# Reading the interface of a minibinder for HNS binding protein

The starting design was an 87-residue, three-helix minibinder that could not be placed reliably against its target, HNS binding protein. All structures and effects here were computed rather than measured, with each effect resting on how a structure prediction model rated the interface.

Target: MAITKRVRVTFDSKFVASTDDINEFTKVLVGYSKRFMAGDNTLKGDEMALAEMAAKEGVEAAVALSIKMAYSKAIKSELSDDYVTVSNIRVEIKQ

Starting binder: SVMEEAEALLRKILKNLQEAGAKARTVGEIETVIENTIPAMFVATKDIGEAEAKGEYGVAERIKEIRQKLQNLFNKLEAKLEAAKAK

In silico complex, binder last:
């Protein structure tokens, strides 16, 4: 007889970036923009989404989007295995 | 439409960047405006392609005009940056 249990985990986290970190992130996003305009077909959807977010909503919004992407990836990759399936990951950026 | 909304946003972005470029005096301030202008050109390029794919050629042509103005601003800012570095 198999045993199946549903588990929910909720936690808060604090992300801190220095001005230098934000400046370096901005340079990375500028790089994505330049590659796209030069015809680079190897840009990933996430990279394009971040560059677009920065242009439309500003670098703080792009940082927030990057955090959501990073947490979703890390939670899924670190917690998933043969016994555990991770689904419905929700990441909320609080002001 | 979605493409007309995209056009309106780009016009607002262009206006804001032109104003920031006119006010920028230091190397750092000018570099900041350049760094914001390049992603705006990226968005304009992407929106032109999307408008053309949707058959909205009138909107696409207007966005091309905005992209040219962003290119002109970028060229002006690079000249301004070089002048600022020479001081």
């Amino acid at each position: 007889m198999a045993i199946t249990k549903r588990v929910r985990v909720t936690f808060d986290s604090k992300f801190v970036a220095s001005t230098d970190d934000i400046n370096e992130f901005t340079k990375v996003l500028v790089g994505y923009s330049k590659r796209f305009m030069a015809g680079d077909n190897t840009l990933k959807g996430d990279e394009m989404a971040l560059a677009e977010m920065a242009a439309k909503e500003g670098v703080e919004a792009a940082v927030a989007l990057s955090i959501k992407m990073a947490y979703s990836k890390a939670i899924k990759s670190e917690l998933s295995d043969d016994y555990v399936t991770v689904s419905n990951i929700r990441v909320e950026i609080k002001q | 439409s979605v493409m007309e909304e995209a056009e309106a946003l780009l016009r607002k972005i262009l206006k804001n960047l032109q104003e920031a470029g006119a006010k920028a005096r230091t190397v750092g301030e000018i570099e900041t405006v350049i760094e914001n202008t390049i992603p705006a050109m990226f968005v304009a390029t992407k929106d032109i392609g999307e408008a053309e794919a949707k058959g909205e050629y009138g909107v696409a042509e207007r966005i091309k005009e905005i992209r040219q103005k962003l290119q002109n601003l970028f060229n002006k800012l690079e000249a301004k940056l070089e002048a600022a570095k020479a001081k």

Every edit was made to the binder, and each variant was built on and compared with the best design so far.

## 1. P39->V + K46->N

Predicted affinity decreased with P39->V + K46->N, both in helix 2. The pair replaced a proline and removed a positive charge, but with neither design reliably placed, contacts could not explain the loss.

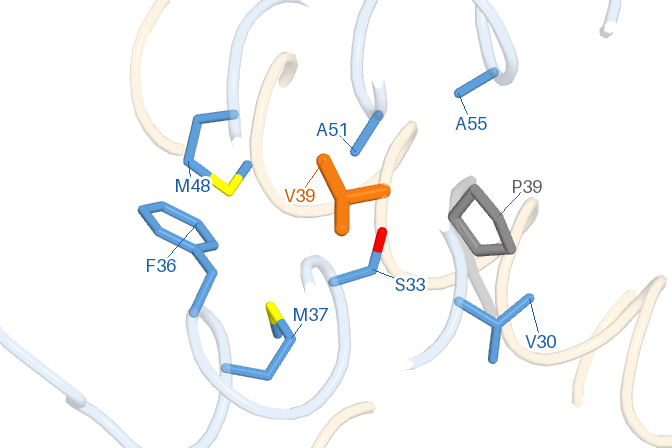
P39->V near target V30, S33 and A55, with the old side chain gray, the new one orange and target residues blue. These views use one predicted model apiece and draw its polar contacts as dashes; the text follows the consensus of the predictions, so the two can differ.

## 2. F42->I

With F42->I alone, the modelled interface deteriorated. An aromatic ring on helix 2 became a smaller, branched side chain that may have offered less packing surface, though the binder's position remained uncertain.

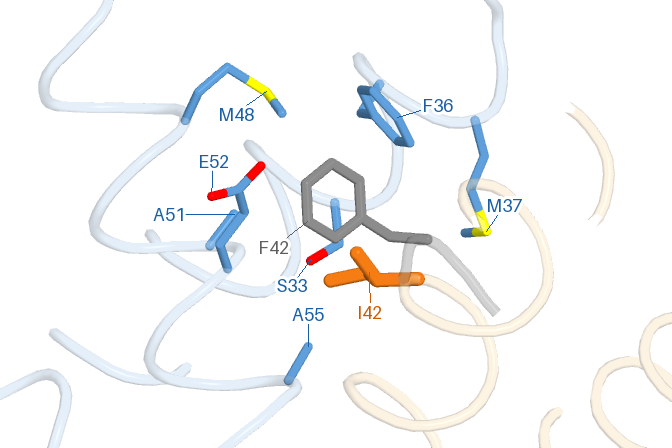
F42->I beside target F36, M37, M48 and A51.

## 3. P39->H

P39->H lowered predicted affinity. Histidine brought a larger, polar ring to helix 2, but there was no dependable pose to show what it met.

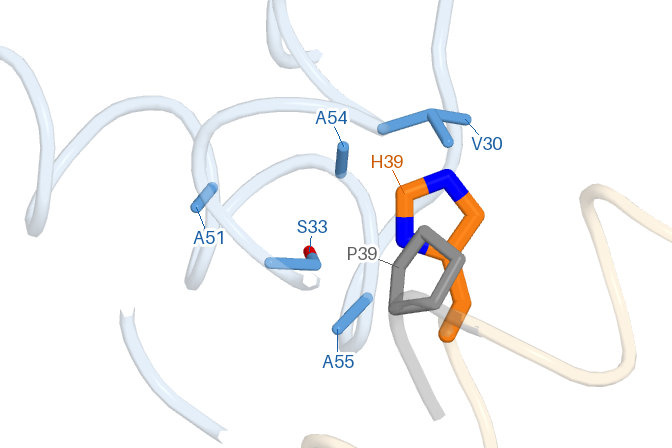
P39->H near target V30, A54 and A55.

## 4. L9->M + F42->I

Combining L9->M in helix 1 with F42->I made the modelled interface deteriorate. Placement was still unresolved, and since F42->I had already lost alone, the methionine's effect was unclear.

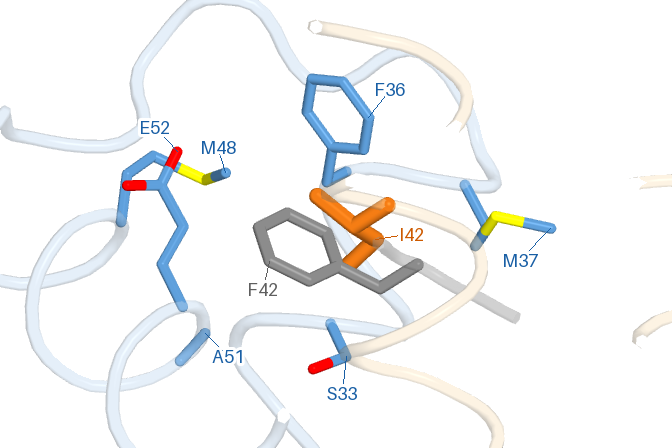
F42->I with target S33, F36, M48 and E52.

## 5. T45->S + K46->T

After T45->S + K46->T, predicted affinity decreased, leaving the start as the best design so far. Both helix 2 side chains shrank and one lost its charge, but no trustworthy contacts pointed to a cause.

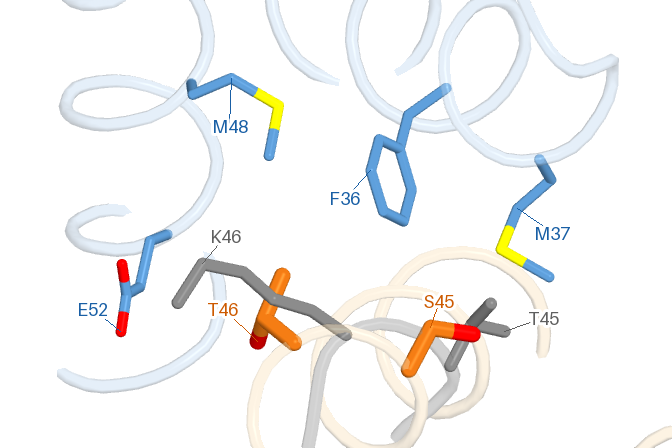
T45->S + K46->T near target F36, M37, M48 and E52.

## 6. V43->L

V43->L produced a large increase in predicted affinity and was carried forward. The binder now took a defined position, with L43 on helix 2 resting against target A55 and K56. Leucine reaches farther than valine and suits a helix better. It probably bridged the gap to the small alanine and the nonpolar stem of the lysine.

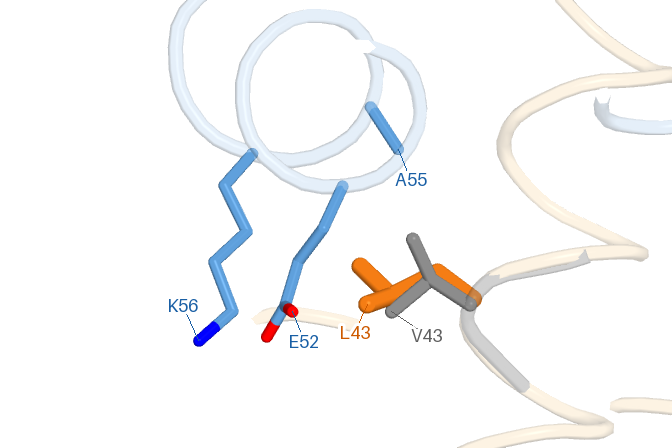
V43->L beside target E52, A55 and K56.

## 7. E35->D + K87->Q

Predicted affinity increased sharply with E35->D + K87->Q, and both edits were kept. On helix 2, E35 had only grazed target T26, K27 and V30, whereas the shorter D35 settled against T26 and V30. Binder N36 gained a hydrogen bond to the backbone of target V59, and binder P39 gained packing against target A54.

The binder's terminal residue 87 made no lasting target contact in either form. That made D35 the likelier contributor, perhaps by letting the helix sit closer, although it was never tested alone.

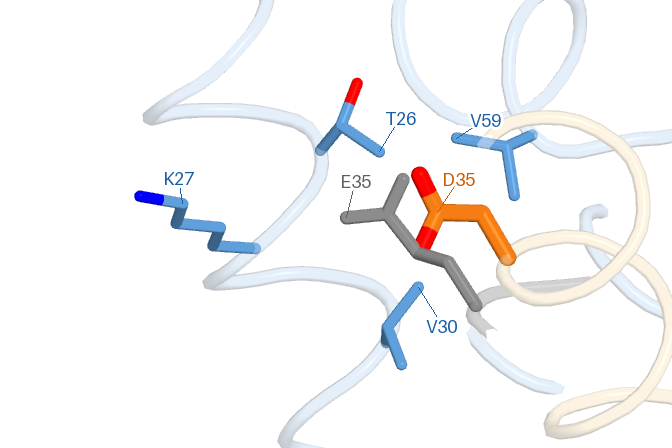
E35->D near target T26, K27 and V30.

## 8. N36->F + G58->K

The modelled interface deteriorated under N36->F + G58->K. Phenylalanine's side chain cannot donate the hydrogen bond that asparagine had made to the target V59 backbone, and it merely brushed that residue. Binder D35 lost target T26, while binder P39 traded target A54 for V30. Binder position 58, in helix 3, stayed out of steady contact, so the edit at 36 was the more plausible cause.

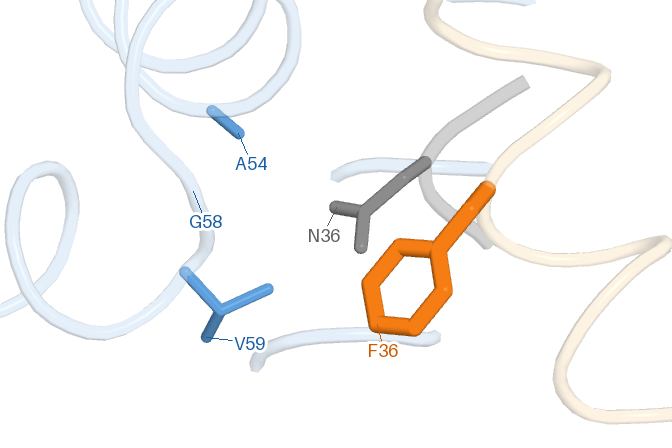
N36->F beside target A54, G58 and V59.

## 9. I38->H + F42->L

I38->H + F42->L caused a large decrease in predicted affinity. On helix 2, H38 still met target V30 and K34, though with a more polar side chain than isoleucine. Binder F42 had occupied a largely hydrophobic patch formed by target S33, F36, M37, M48, A51 and E52, and leucine no longer reached M37 or E52. The hydrogen bond from binder N36 also disappeared. Either edit could have loosened the fit.

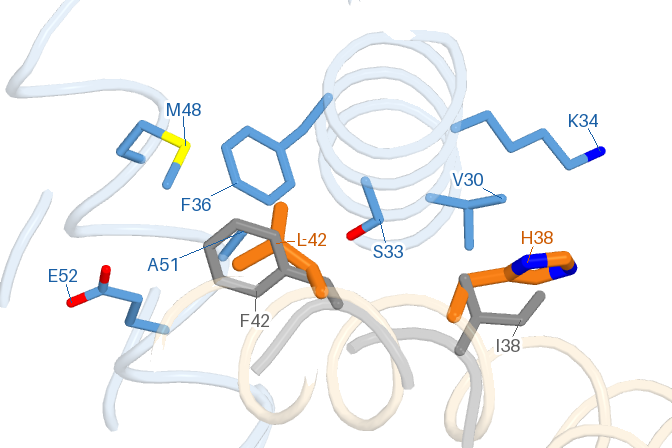
I38->H + F42->L among target V30, K34, F36 and M48.

## 10. F42->Y

F42->Y left predicted affinity about the same and was not kept. Tyrosine preserved most of the ring's packing, but its contact with target E52 went, as did the salt bridge from binder K46 to E52. The patch seemed to accept either aromatic ring, with no net benefit from the hydroxyl.

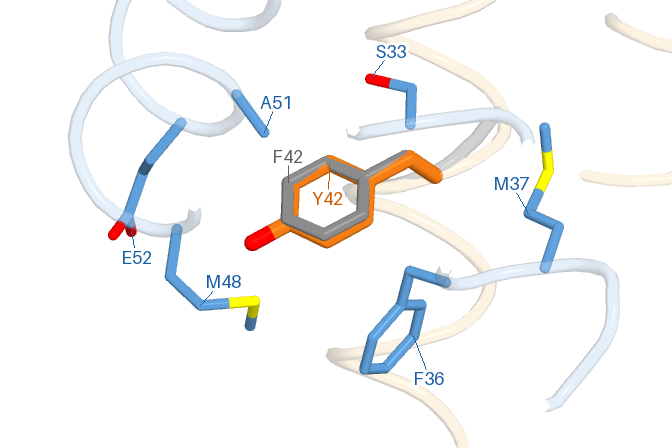
F42->Y among target F36, M37, M48 and E52.

## 11. N36->D + F42->S

With N36->D + F42->S, the modelled interface deteriorated severely. Serine reached only target S33 and M37, leaving much of the hydrophobic patch uncovered. Aspartate, lacking asparagine's amide donor, lost the hydrogen bond to target V59, and binder K46 came away from target M48. Losing the ring probably mattered, though the two effects were not separated.

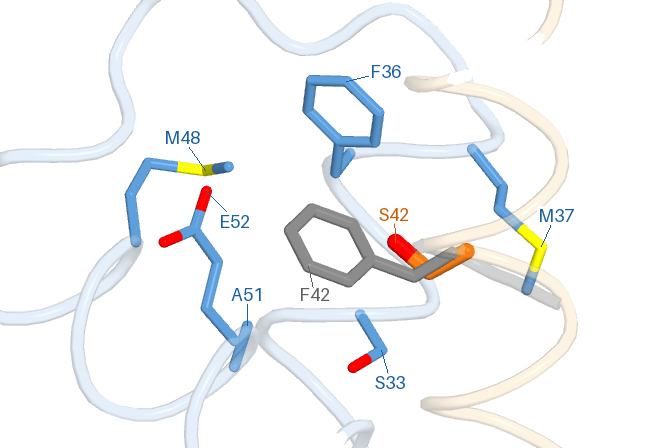
F42->S with target S33, F36, M37 and M48.

## 12. I13->R + F42->D

Predicted affinity decreased steeply for I13->R + F42->D, and the binder could no longer be placed with confidence. I13 in helix 1 had only skimmed target A55 and K56, while binder F42 had been central. A short, charged aspartate is costly to bury among nonpolar residues and was the likelier problem, though arginine may have added to it.

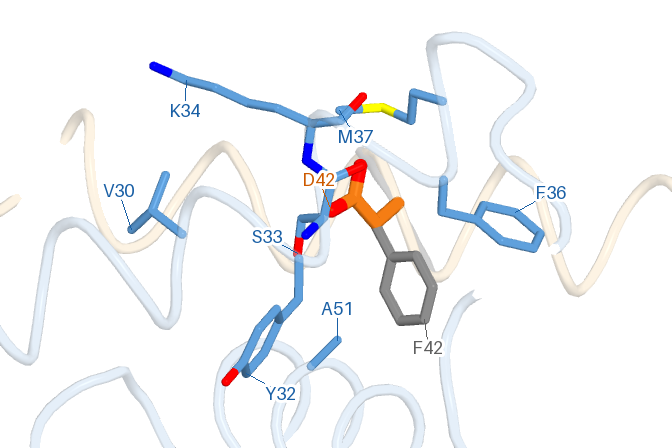
F42->D near target S33, F36 and M37, with the variant laid onto the earlier design's pose.

## 13. A40->V

The modelled interface was essentially unchanged by A40->V, so alanine stayed. Valine turned a glancing contact between this helix 2 position and target A55 into firmer packing, which apparently added little beside what binder P39 and L43 already covered.

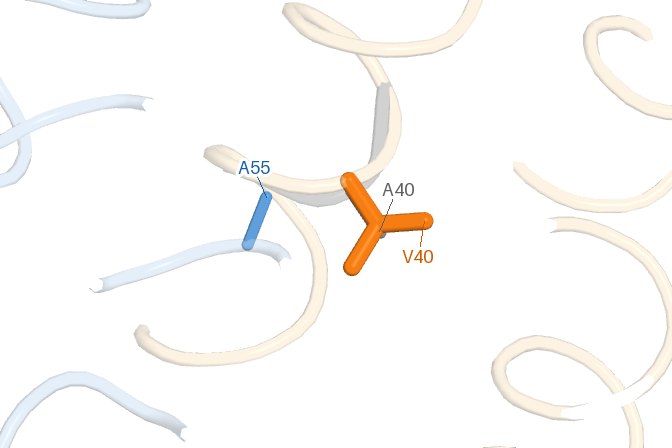
A40->V next to target A55.

## 14. I13->M + D35->N

I13->M + D35->N decreased predicted affinity. Methionine remained at the margin, lightly touching target A55. The neutral asparagine lost target T26 and scarcely reached V30. Binder N36 also lost its hydrogen bond, and binder P39 its packing against target A54. This undid the contacts gained in variant 7, suggesting that aspartate helped seat this end of helix 2, although the methionine could not be ruled out.

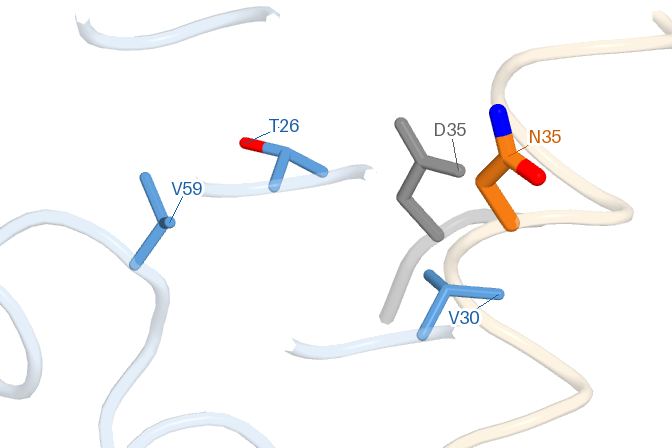
D35->N near target T26, V30 and V59.

## 15. I38->L + L43->Q

A large deterioration of the modelled interface followed I38->L + L43->Q, and the pose became uncertain. Binder I38 had rested on target V30 and K34, and binder L43 on target A55 and K56. Reshaping the first side chain while making the second polar may have disturbed the packing at both places.

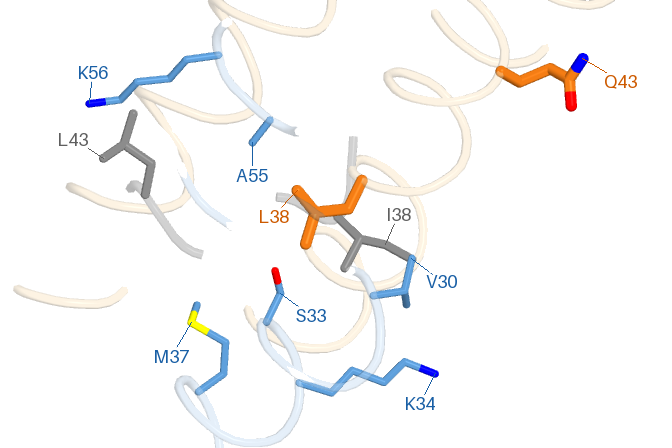
I38->L + L43->Q with target V30, K34, A55 and K56.

## 16. K46->V + R67->F

K46->V + R67->F greatly decreased predicted affinity and left no reliable placement. Binder K46 had lain against target F36 and M48 while forming a salt bridge with target E52, a double role for which valine has neither the length nor the charge. R67 in helix 3 had only brushed target M37, but its replacement may also have contributed.

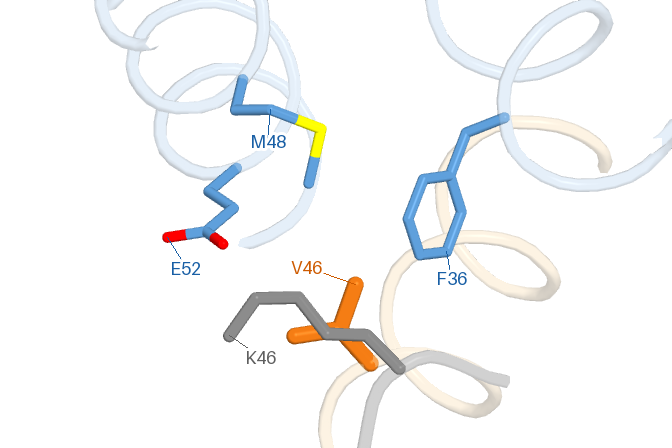
K46->V beside target F36, M48 and E52.

## 17. K23->A + P39->I

The modelled interface improved with K23->A + P39->I, and both edits were carried forward. Isoleucine kept proline's contacts with target A54 and A55 and extended to target L29 and V30. Binder D35 gained packing and a salt bridge with target K27. Binder T45 picked up target M37 as binder F42 released it, and binder N36 lost its hydrogen bond.

Position 23 in helix 1 had no steady target contact, so fuller hydrophobic packing at 39 was the likelier explanation, though it was not isolated. Simply removing proline had not sufficed in variants 1 and 3. Those used a shorter valine (alongside K46->N) or a polar histidine, both in the poorly placed starting design.

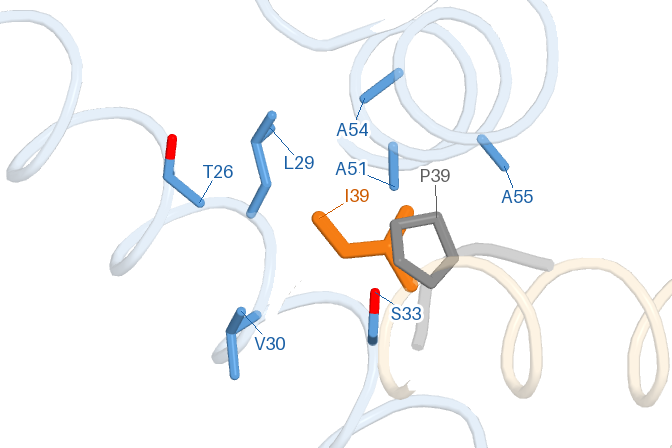
P39->I among target L29, V30, A54 and A55.

## 18. I13->V + M41->K

Predicted affinity held about level with I13->V + M41->K, and neither edit was retained. Valine stayed peripheral near target A55. On helix 2, lysine lay against target M37 as methionine had, presumably using its hydrocarbon stem.

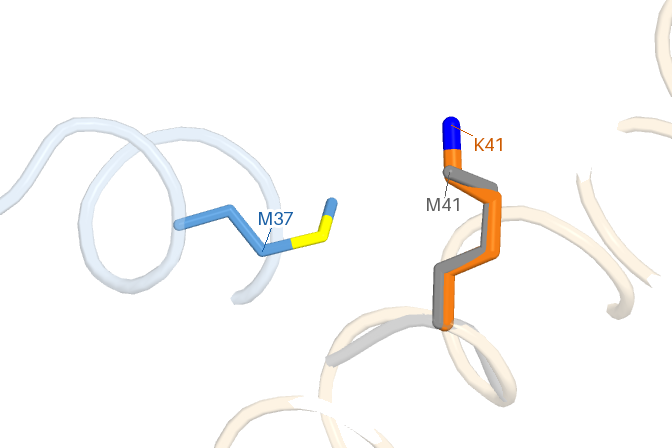
M41->K next to target M37.

## The final design and what the target wants

The best design overall was variant 17, which carried K23->A + E35->D + P39->I + V43->L + K87->Q. It had a confidently modelled interface and much higher predicted affinity than the start.

Final binder: SVMEEAEALLRKILKNLQEAGAAARTVGEIETVIDNTIIAMFLATKDIGEAEAKGEYGVAERIKEIRQKLQNLFNKLEAKLEAAKAQ

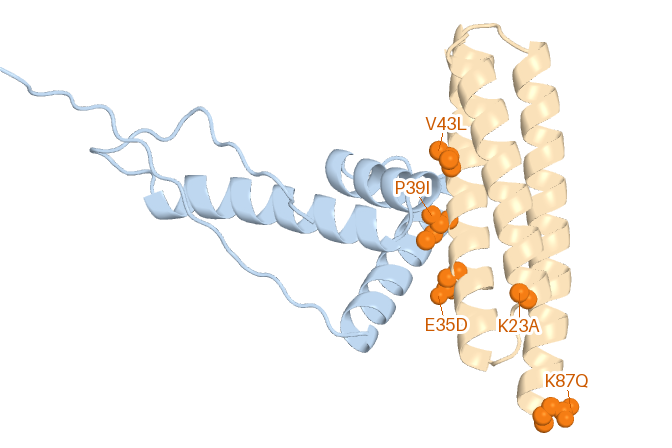
The whole final complex, with the target pale blue, the binder pale orange and side chains that differ from the start as orange spheres.

The predictions favor a binder that lays the hydrophobic face of helix 2 across the target's helices. At its centre they favor an aromatic residue at 42, phenylalanine or tyrosine, against target F36, M48 and A51. Around it they favor sizeable aliphatic side chains: I38 on target V30 and K34, I39 spanning target L29, V30, A54 and A55, and L43 on target A55 and K56.

Charged residues flank this face in the preferred model, with a short aspartate at 35 pairing with target K27 and a long lysine at 46 with target E52. Binder L9, M41 and T45 add supporting contacts, and positions 40 and 41 appear tolerant.

The predictions argue against smaller, nonaromatic residues at 42, histidine at 39 and valine at 43. With less certainty, because the edits came in pairs, they also disfavor a polar residue at 43, removing the charge at 35 or 46, and the tested replacements of N36 and I38.